The target is the head-tail adaptor from an unclassified Novosphingobium, possibly just one domain of it.

Target sequence: MIAGRLTMRAAIERNEATGSDAWNAPAAPVFVSIGEPVACFIWSEKAADLVDGGKNAETETYRALFALAAPIQPRDVITTVKNRAGVEVLPGRIEIMGPIQRKHTHLECNLRRIS

Starting antibody Fv, numbered sequentially along each chain: VH: EVQLVESGGGLVQPKGSLKLSCAASGFTFSRFQMNWVRQAPGKGLEWVARINSRVVSYATYYADSVKDRFTISRDDSQSMLYLQMNNLKTEDTAMYYCVRERLTSSSYSGDDLTEYWGQGTLVTVSA VL: DIQMTQSTSSLSASLGDRVTISCRASQDIFALLNWYQQKPDGTVKVLIYYANQLASGVPSRFSGSGSGTDYSLTISNLEQEDIATYFCQQSEGPPYTFGGGTKLEIK

Predicted complex (target, then binder):
């Protein structure tokens, strides 16, 4: 059961700045918490880089399952991930990439480390 | 200083209505999820309702015991949290607390990472 | 709904004692558990969040532990100011239910 795999909890922030300022410039980002940590399961997959210039480097990409009710959006940032025992795993900031796919029992999406 | 001050409690008859207010100060109100928690005389704490922050579109959640009778709302421009209570019952008699949820992100520090409770306002529902 | 059970409704202990207050959830809450202290005057504050993270300004004689469905609050070296009722609360999901409370008295 995929639902039984949602053993992690992620603290998530969202950019509350929207659109541009009054005269064309994109508003500076202001990240704010979206509330209680959300139920998830995050894992890394190794993938060959698809790079211009012919050099290969292995990069870790992340995928995630989230509870159906999770209030996540593309561009949200995961700041803390804790395992079942409440111990922090996956240090750094991780961006939720779109599209977020809705399945019968969960949400599924790609993640990208940004710091 | 973070402050939460509840008001609007009082004596009301069954099936009556009452609106509670919570005046907030000392923090950026729009960034925080807000809750009402109550405690009947001599009893334990009971969560009543939650309203999310602006960034999560003010979504609301209610305990089953108050669903369809109570409405949580907020006015971020005035830093006010409200609880409209309709069709009141004697079991709604309680001290009602305004509660500010903490932020849980590493981007925050200090008072933002702390949950705050107001002093409470007493609602008595009695014939 | 997740039921939170504190099987001990009251405790009596001496100054300097170590006491442990238990809390059980009806299902896994993934360490999303808070502990609250309510003083006799009605003032409520959080002591512990995430099962074991001490809240700011809370004395280190308070500690929390547990996972899954079983959690506990430990108070070492009891002081007079620790006279209070202690509640657990799950924050896994709504309704955000509390335990029934454990009243701590000093003999």
């Amino acid at each position: 059961m995929i639902a039984g795999r949602l053993t992690m909890r992620a603290a998530i922030e969202r950019n509350e700045a929207t659109g541009s300022d009054a005269w064309n410039a994109p508003a500076a980002p202001v990240f704010v918490s979206i509330g209680e940590p959300v139920a998830c399961f995050i894992w890394s997959e190794k993938a060959a880089d698809l790079v211009d210039g012919g050099k290969n480097a292995e990069t870790e990409t992340y995928r995630a399952l989230f509870a159906l009710a999770a209030p996540i959006q593309p561009r949200d940032v995961i700041t803390t991930v804790k395992n079942r025992a409440g111990v922090e795993v996956l240090p750094g900031r991780i961006e939720i990439m779109g599209p977020i796919q809705r399945k019968h029992t969960h949400l599924e999406c790609n993640l990208r480390r940004i710091s | 200083e973070v402050q939460l001050v509840e008001s609007g409690g009082g004596l009301v008859q069954p099936k009556g209505s009452l609106k509670l207010s919570c005046a907030a100060s000392g923090f950026t109100f729009s960034r925080f999820q807000m809750n009402w928690v109550r405690q009947a005389p001599g009893k334990g704490l009971e969560w009543v309702a939650r309203i999310n922050s602006r960034v999560v579109s003010y979504a609301t959640y209610y305990a089953d015991s108050v669903k369809d009778r109570f409405t949580i709302s907020r006015d971020d421009s005035q830093s006010m949290l409200y609880l409209q209570m309709n069709n009141l019952k004697t079991e709604d008699t309680a001290m009602y607390y305004c509660v500010r949820e903490r932020l849980t992100s590493s981007s925050y520090s200090g008072d933002d990472l702390t949950e705050y409770w107001g002093q409470g306002t007493l609602v008595t529902v009695s014939a | 709904d997740i039921q939170m059970t504190q099987s001990t409704s009251s405790l009596s202990a001496s100054l300097g004692d170590r006491v442990t207050i238990s809390c059980r959830a009806s299902q896994d809450i993934f360490a999303l558990l808070n502990w609250y202290q309510q003083k006799p005057d009605g003032t409520v504050k959080v002591l512990i969040y995430y099962a074991n993270q001490l809240a700011s300004g809370v004395p280190s004689r308070f500690s929390g532990s547990g996972s899954g469905t079983d959690y506990s609050l430990t108070i070492s070296n009891l002081e007079q100011e620790d006279i209070a009722t202690y509640f657990c609360q799950q924050s896994e999901g709504p309704p955000y239910t509390f335990g029934g409370g454990t009243k701590l008295e000093i003999k």

All structures here, and all verdicts on binding, are computed rather than measured.

The first candidate pairs heavy-chain R31K with light-chain E92D, and the predicted effect is strongly negative. In the starting design, heavy-chain Arg31 forms a salt bridge with target Glu16 and rests on target Val32, while light-chain Glu92 pairs with target Arg9. The variant cannot be placed reliably on the target. Both charges are preserved, so reach or shape may matter at one or both sites. The starting design remains the incumbent, the best so far and the basis for the next candidate.

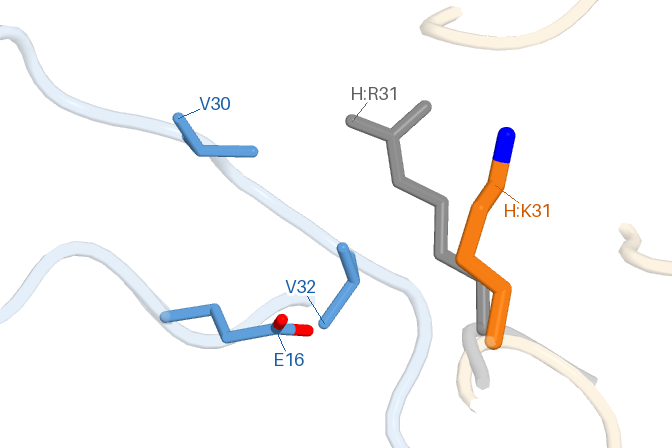
Heavy-chain R31K near target Glu16, Val30 and Val32, with the old side chain gray, the new one orange and target residues blue. Only one of the repeated predictions is pictured each time, with dashes for its possible hydrogen bonds; the text follows the consensus of the predictions, so the two can differ.

Heavy-chain R31N with S106P underperforms badly in silico. Neutral asparagine cannot keep the salt bridge to target Glu16, and proline constrains the CDR-H3 loop where serine only grazed target Thr79. Without a trustworthy pose, neither can be singled out.

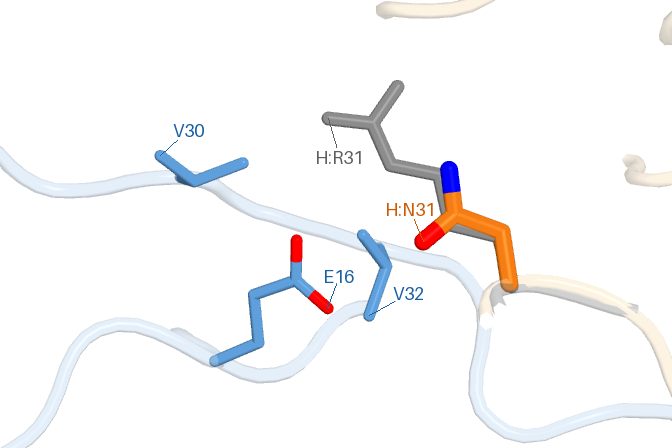
Heavy-chain R31N, overlaid on the earlier pose, near target Glu16, Val30 and Val32.

Heavy-chain R50L with T104Y is computed to be favorable. In CDR-H3, Thr104 hardly reached the target, whereas the tyrosine lies against target Gly35, Glu36 and Pro37. Glycine and proline offer a good resting place for a ring, which may outweigh the loss of heavy-chain Tyr108's hydrogen bonds to the target backbone at Phe31 and Val32. Leu50 makes no lasting contact, though removing arginine could help indirectly. Both replacements enter the incumbent.

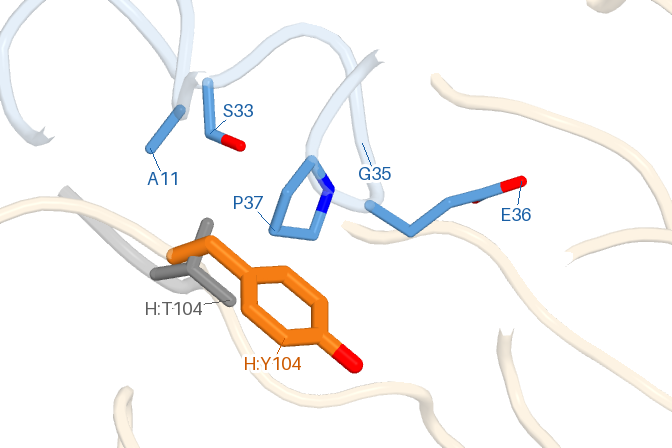
Heavy-chain T104Y near target Gly35, Glu36 and Pro37.

Combining heavy-chain Q33R and S106Y with light-chain Y96R makes binding much less likely, by the model. The two heavy-chain sites had only marginal contacts, but light-chain Tyr96 lay against target Glu36 and hydrogen-bonded to it. Crowding or the loss of that tyrosine could be responsible, though the new geometry is too uncertain to tell.

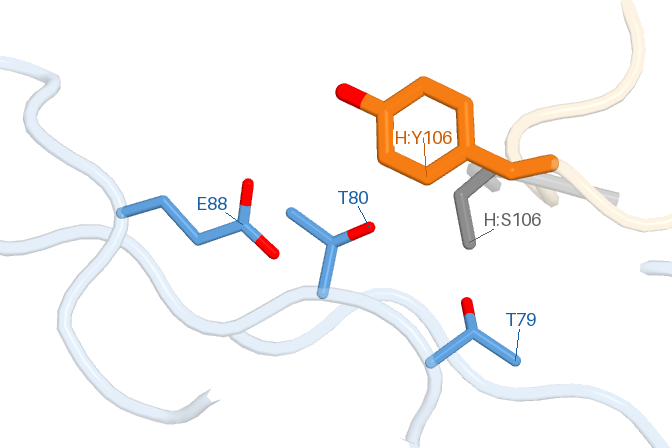
Heavy-chain S106Y near target Thr79, Thr80 and Glu88.

For heavy-chain Y104N with light-chain F30E and Y96N, the predicted effect is sharply negative. Three rings disappear: heavy-chain Tyr104 and light-chain Tyr96 from around target Glu36, and light-chain Phe30 from target Thr7, Arg9 and Arg84. No dependable pose emerges, plausibly because so much packing surface is gone.

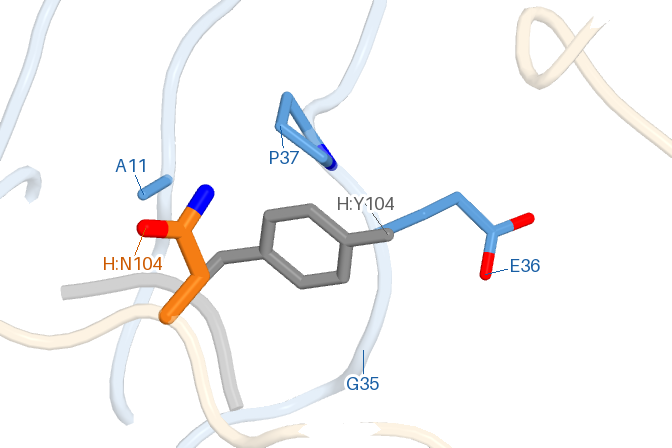
Heavy-chain Y104N, overlaid on the earlier pose, near target Gly35, Glu36 and Pro37.

Heavy-chain R54K with Y108L is computed to be highly unfavorable. Arg54 supplied a second salt bridge to target Glu16, and Tyr108 leaned on target Ser33 while hydrogen-bonding to its backbone. Lysine lacks arginine's forked tip and leucine lacks the ring, but the model settles on no pose that could show which matters.

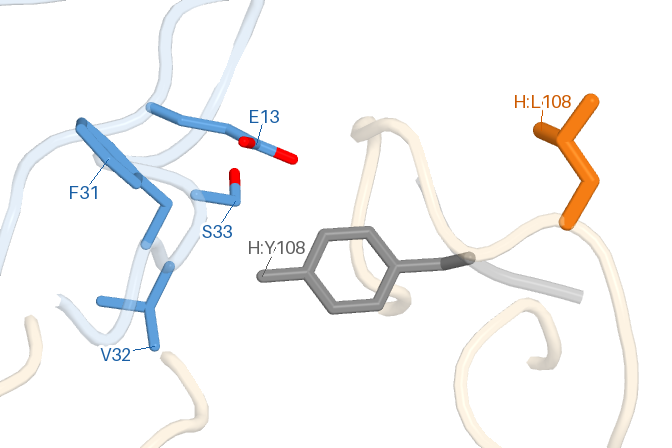
Heavy-chain Y108L near target Glu13, Phe31, Val32 and Ser33.

A candidate with heavy-chain N52R, V56L and S57N, all in CDR-H2, outperforms the incumbent in silico. Asn52 merely brushed target Ile34, while Arg52 forms a salt bridge with target Glu36. Leu56 keeps valine's contact with target Ile34 and extends to Pro71, and position 57 still has no steady partner. Heavy-chain Gln33 also gains a hydrogen bond to target Glu36. Charge pairing and wider hydrophobic contact may both contribute, and all three replacements are carried forward.

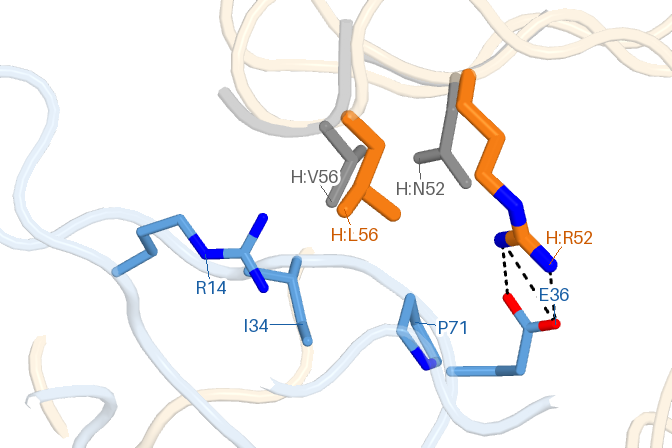
Heavy-chain V56L and N52R near target Ile34, Glu36 and Pro71.

Heavy-chain L103T and Y104Q with light-chain Y96R have a strongly negative predicted effect. Thr103 retains little of leucine's contact with target Ser33, and Gln104 no longer covers target Gly35 through Pro37. Light-chain Arg96 turns a hydrogen bond with target Glu36 into a salt bridge, which apparently cannot repay the lost packing.

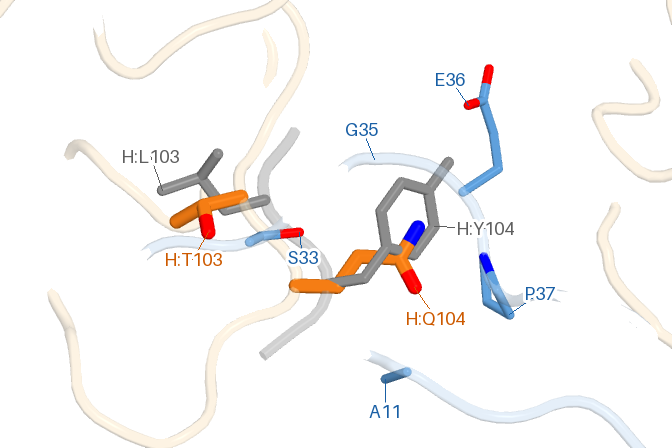
Heavy-chain Y104Q and L103T near target Ser33, Gly35, Glu36 and Pro37.

With light-chain F30L and Y50Q, the antibody is less likely to bind, by the model. Leu30 still meets target Thr7, Arg9 and Arg84, while Gln50 hydrogen-bonds to target Lys82 instead of lying against it. The partners are unchanged, so one possible explanation is that flat rings fit these long, basic side chains better.

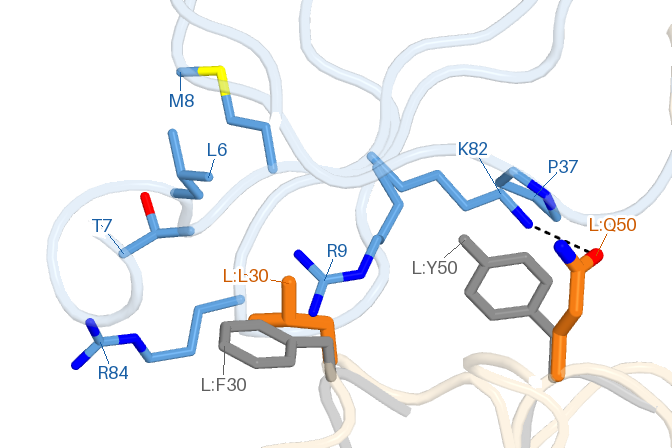
Light-chain F30L and Y50Q near target Thr7, Arg9, Lys82 and Arg84.

Heavy-chain R54I with light-chain F30W and G93R underperforms in silico. Trp30 keeps phenylalanine's contacts and adds a hydrogen bond to the backbone of target Thr7, while light-chain position 93 stays at the fringe of target Glu36. Ile54 gives up the salt bridge to target Glu16, which looks like the main cost.

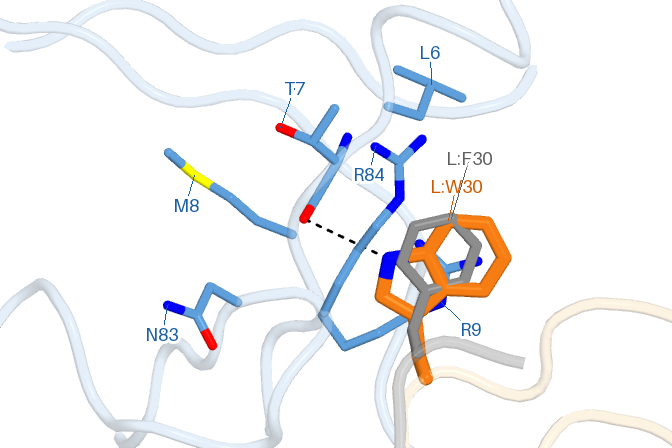
Light-chain F30W near target Thr7, Arg9 and Arg84.

Heavy-chain S107G with light-chain F30R and S91R is computed to be very unfavorable. Glycine erases serine's hydrogen bonds to target Glu13 and Arg93. Light-chain Arg30 bonds to the backbone of target Leu6, but loses the ring's packing and puts positive charge beside target Arg9. Light-chain Arg91 pairs with target Glu36 while heavy-chain Gln33 and Arg52 let go of it, suggesting competition for one carboxylate.

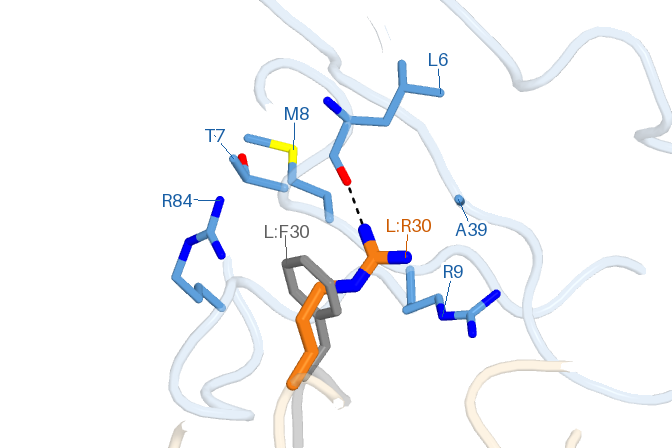
Light-chain F30R near target Leu6, Arg9 and Arg84.

For heavy-chain Q33T with light-chain F30W and Y50Q, the predicted effect is roughly neutral, and the incumbent stays. Heavy-chain Thr33 drops the hydrogen bond to target Glu36. On the light chain, Trp30 preserves the ring's contacts and Gln50 again bonds to target Lys82. Since Y50Q is tolerated here, leucine at light-chain 30 seems the likelier cause of the earlier decline, although compensation is possible.

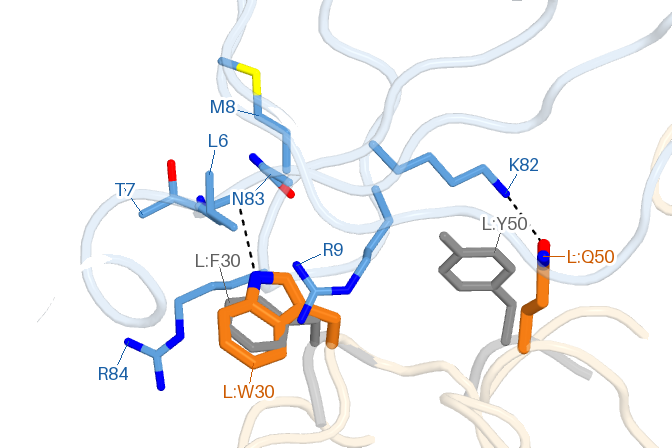
Light-chain F30W and Y50Q near target Thr7, Arg9, Lys82 and Arg84.

Heavy-chain R31N with Y104T underperforms by a wide margin in silico. Asn31 still touches target Val32 but has no salt bridge to target Glu16, and Thr104 leaves target Gly35 through Pro37 without its ring. Heavy-chain Gln33 also loses its bond to target Glu36. Either replacement, or both, could account for the drop.

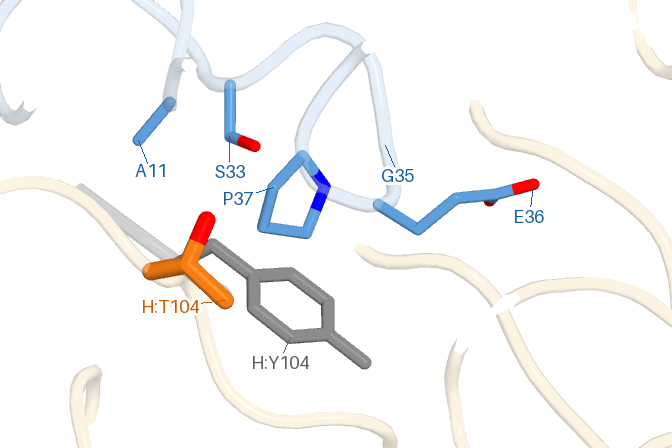
Heavy-chain Y104T near target Ala11, Ser33 and Gly35 through Pro37.

The same heavy-chain R31N and Y104T, joined by light-chain Y96F, are computed to be strongly unfavorable. The previous losses recur and the pose shifts. Phe96 sits against target Glu36 but has no hydroxyl to bond with it. Given its companions, this says little about Y96F alone.

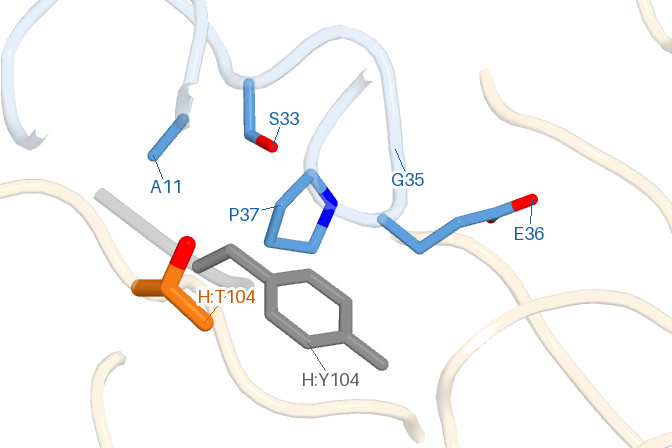
Heavy-chain Y104T in this candidate, with target Ala11, Ser33 and Gly35 through Pro37.

Heavy-chain R52S with Y108R has a negative predicted effect. Arg108 exchanges contact with target Ser33 for a salt bridge to target Glu13 and a hydrogen bond to the backbone of target Phe31. Ser52 forfeits the bridge to target Glu36. The new polar contacts seem worth less than those surrendered.

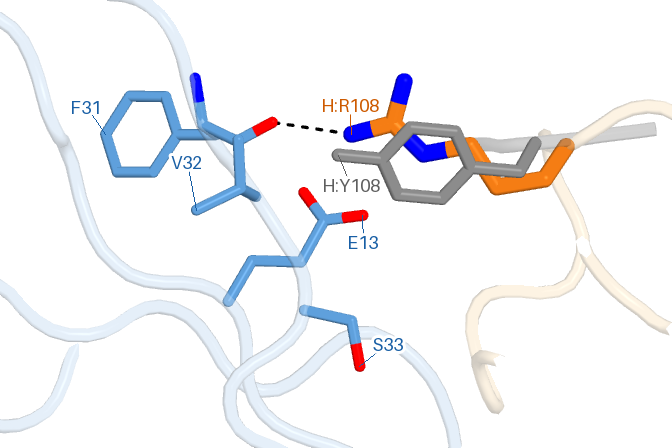
Heavy-chain Y108R near target Glu13, Phe31, Val32 and Ser33.

Heavy-chain E101V and L103R leave the antibody far less likely to bind, by the model. Glu101 sat near the like-charged target Glu36, and Leu103 rested on target Ser33. The variant has no credible pose. Any relief from repulsion may be outweighed by putting a charge at a packing site, or Glu101 may help shape the loop.

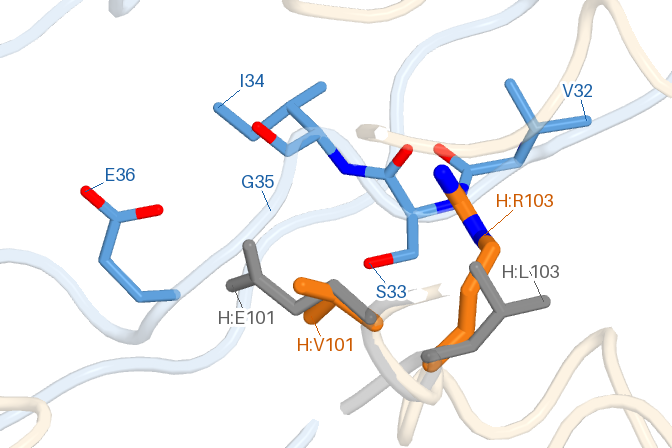
Heavy-chain E101V and L103R, overlaid on the earlier pose, near target Val32 through Glu36.

A candidate with heavy-chain L103F, S106P and Y108F outperforms the incumbent in silico. Phe103 reaches target Val32 as well as Ser33, and Phe108 spreads from target Ser33 onto Glu13, Phe31 and Val32. Pro106, like the serine before it, only skims target Thr79 and Thr80, though it may stiffen the loop. Broader packing plausibly offsets the loss of heavy-chain Ser107's bond to target Arg93 and of heavy-chain Val55's contact with target Ile34. All three replacements are kept.

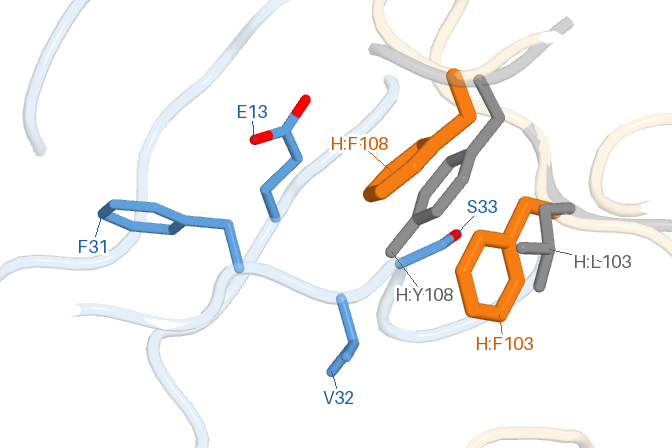
Heavy-chain Y108F and L103F near target Glu13, Phe31, Val32 and Ser33.

This candidate is the overall best. It carries heavy-chain R50L, N52R, V56L, S57N, L103F, T104Y, S106P and Y108F with an unchanged light chain. It far outperforms the starting design in silico, and its interface is predicted with confidence.

Final sequence: VH: EVQLVESGGGLVQPKGSLKLSCAASGFTFSRFQMNWVRQAPGKGLEWVALIRSRVLNYATYYADSVKDRFTISRDDSQSMLYLQMNNLKTEDTAMYYCVRERFYSPSFSGDDLTEYWGQGTLVTVSA VL: DIQMTQSTSSLSASLGDRVTISCRASQDIFALLNWYQQKPDGTVKVLIYYANQLASGVPSRFSGSGSGTDYSLTISNLEQEDIATYFCQQSEGPPYTFGGGTKLEIK

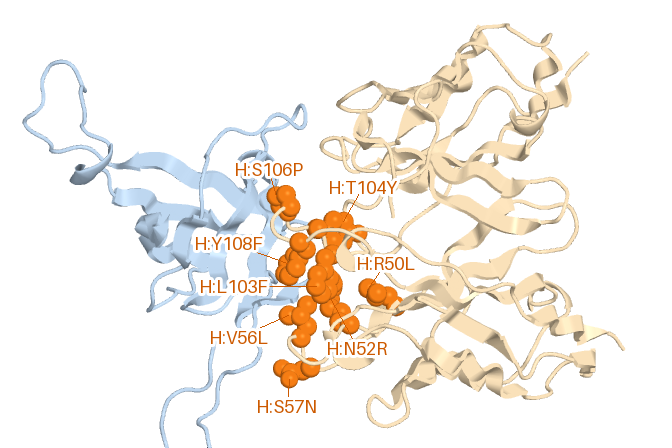
The whole final complex, with the target pale blue, the antibody pale orange and side chains that differ from the start as orange spheres.

Against this target, the predictions favor aromatic cover of target Phe31 through Pro37, supplied by heavy-chain Phe103, Tyr104 and Phe108, with hydrophobic heavy-chain Val55 and Leu56 alongside. They also favor a ring at light-chain 30, against target Thr7, Arg9 and Arg84.

Around this packing, the preferred design matches charges. Heavy-chain Arg31 and Arg54 pair with target Glu16, while heavy-chain Arg52 and the hydroxyl of light-chain Tyr96 engage target Glu36. Light-chain Asp28 and Glu92 meet target Arg84 and Arg9, respectively, and heavy-chain Ser105 and Ser107 offer small hydrogen-bonding groups to target Glu13.

The predictions disfavor combinations that put smaller polar residues at heavy-chain 104, remove the ring at heavy-chain 108 or light-chain 30, replace either arginine facing target Glu16 (even with lysine), or add light-chain arginines near target Glu36. Because replacements always came in groups, each single-position preference is an inference. Still, every candidate that gained a salt bridge while giving up an aromatic ring was computed to be worse off.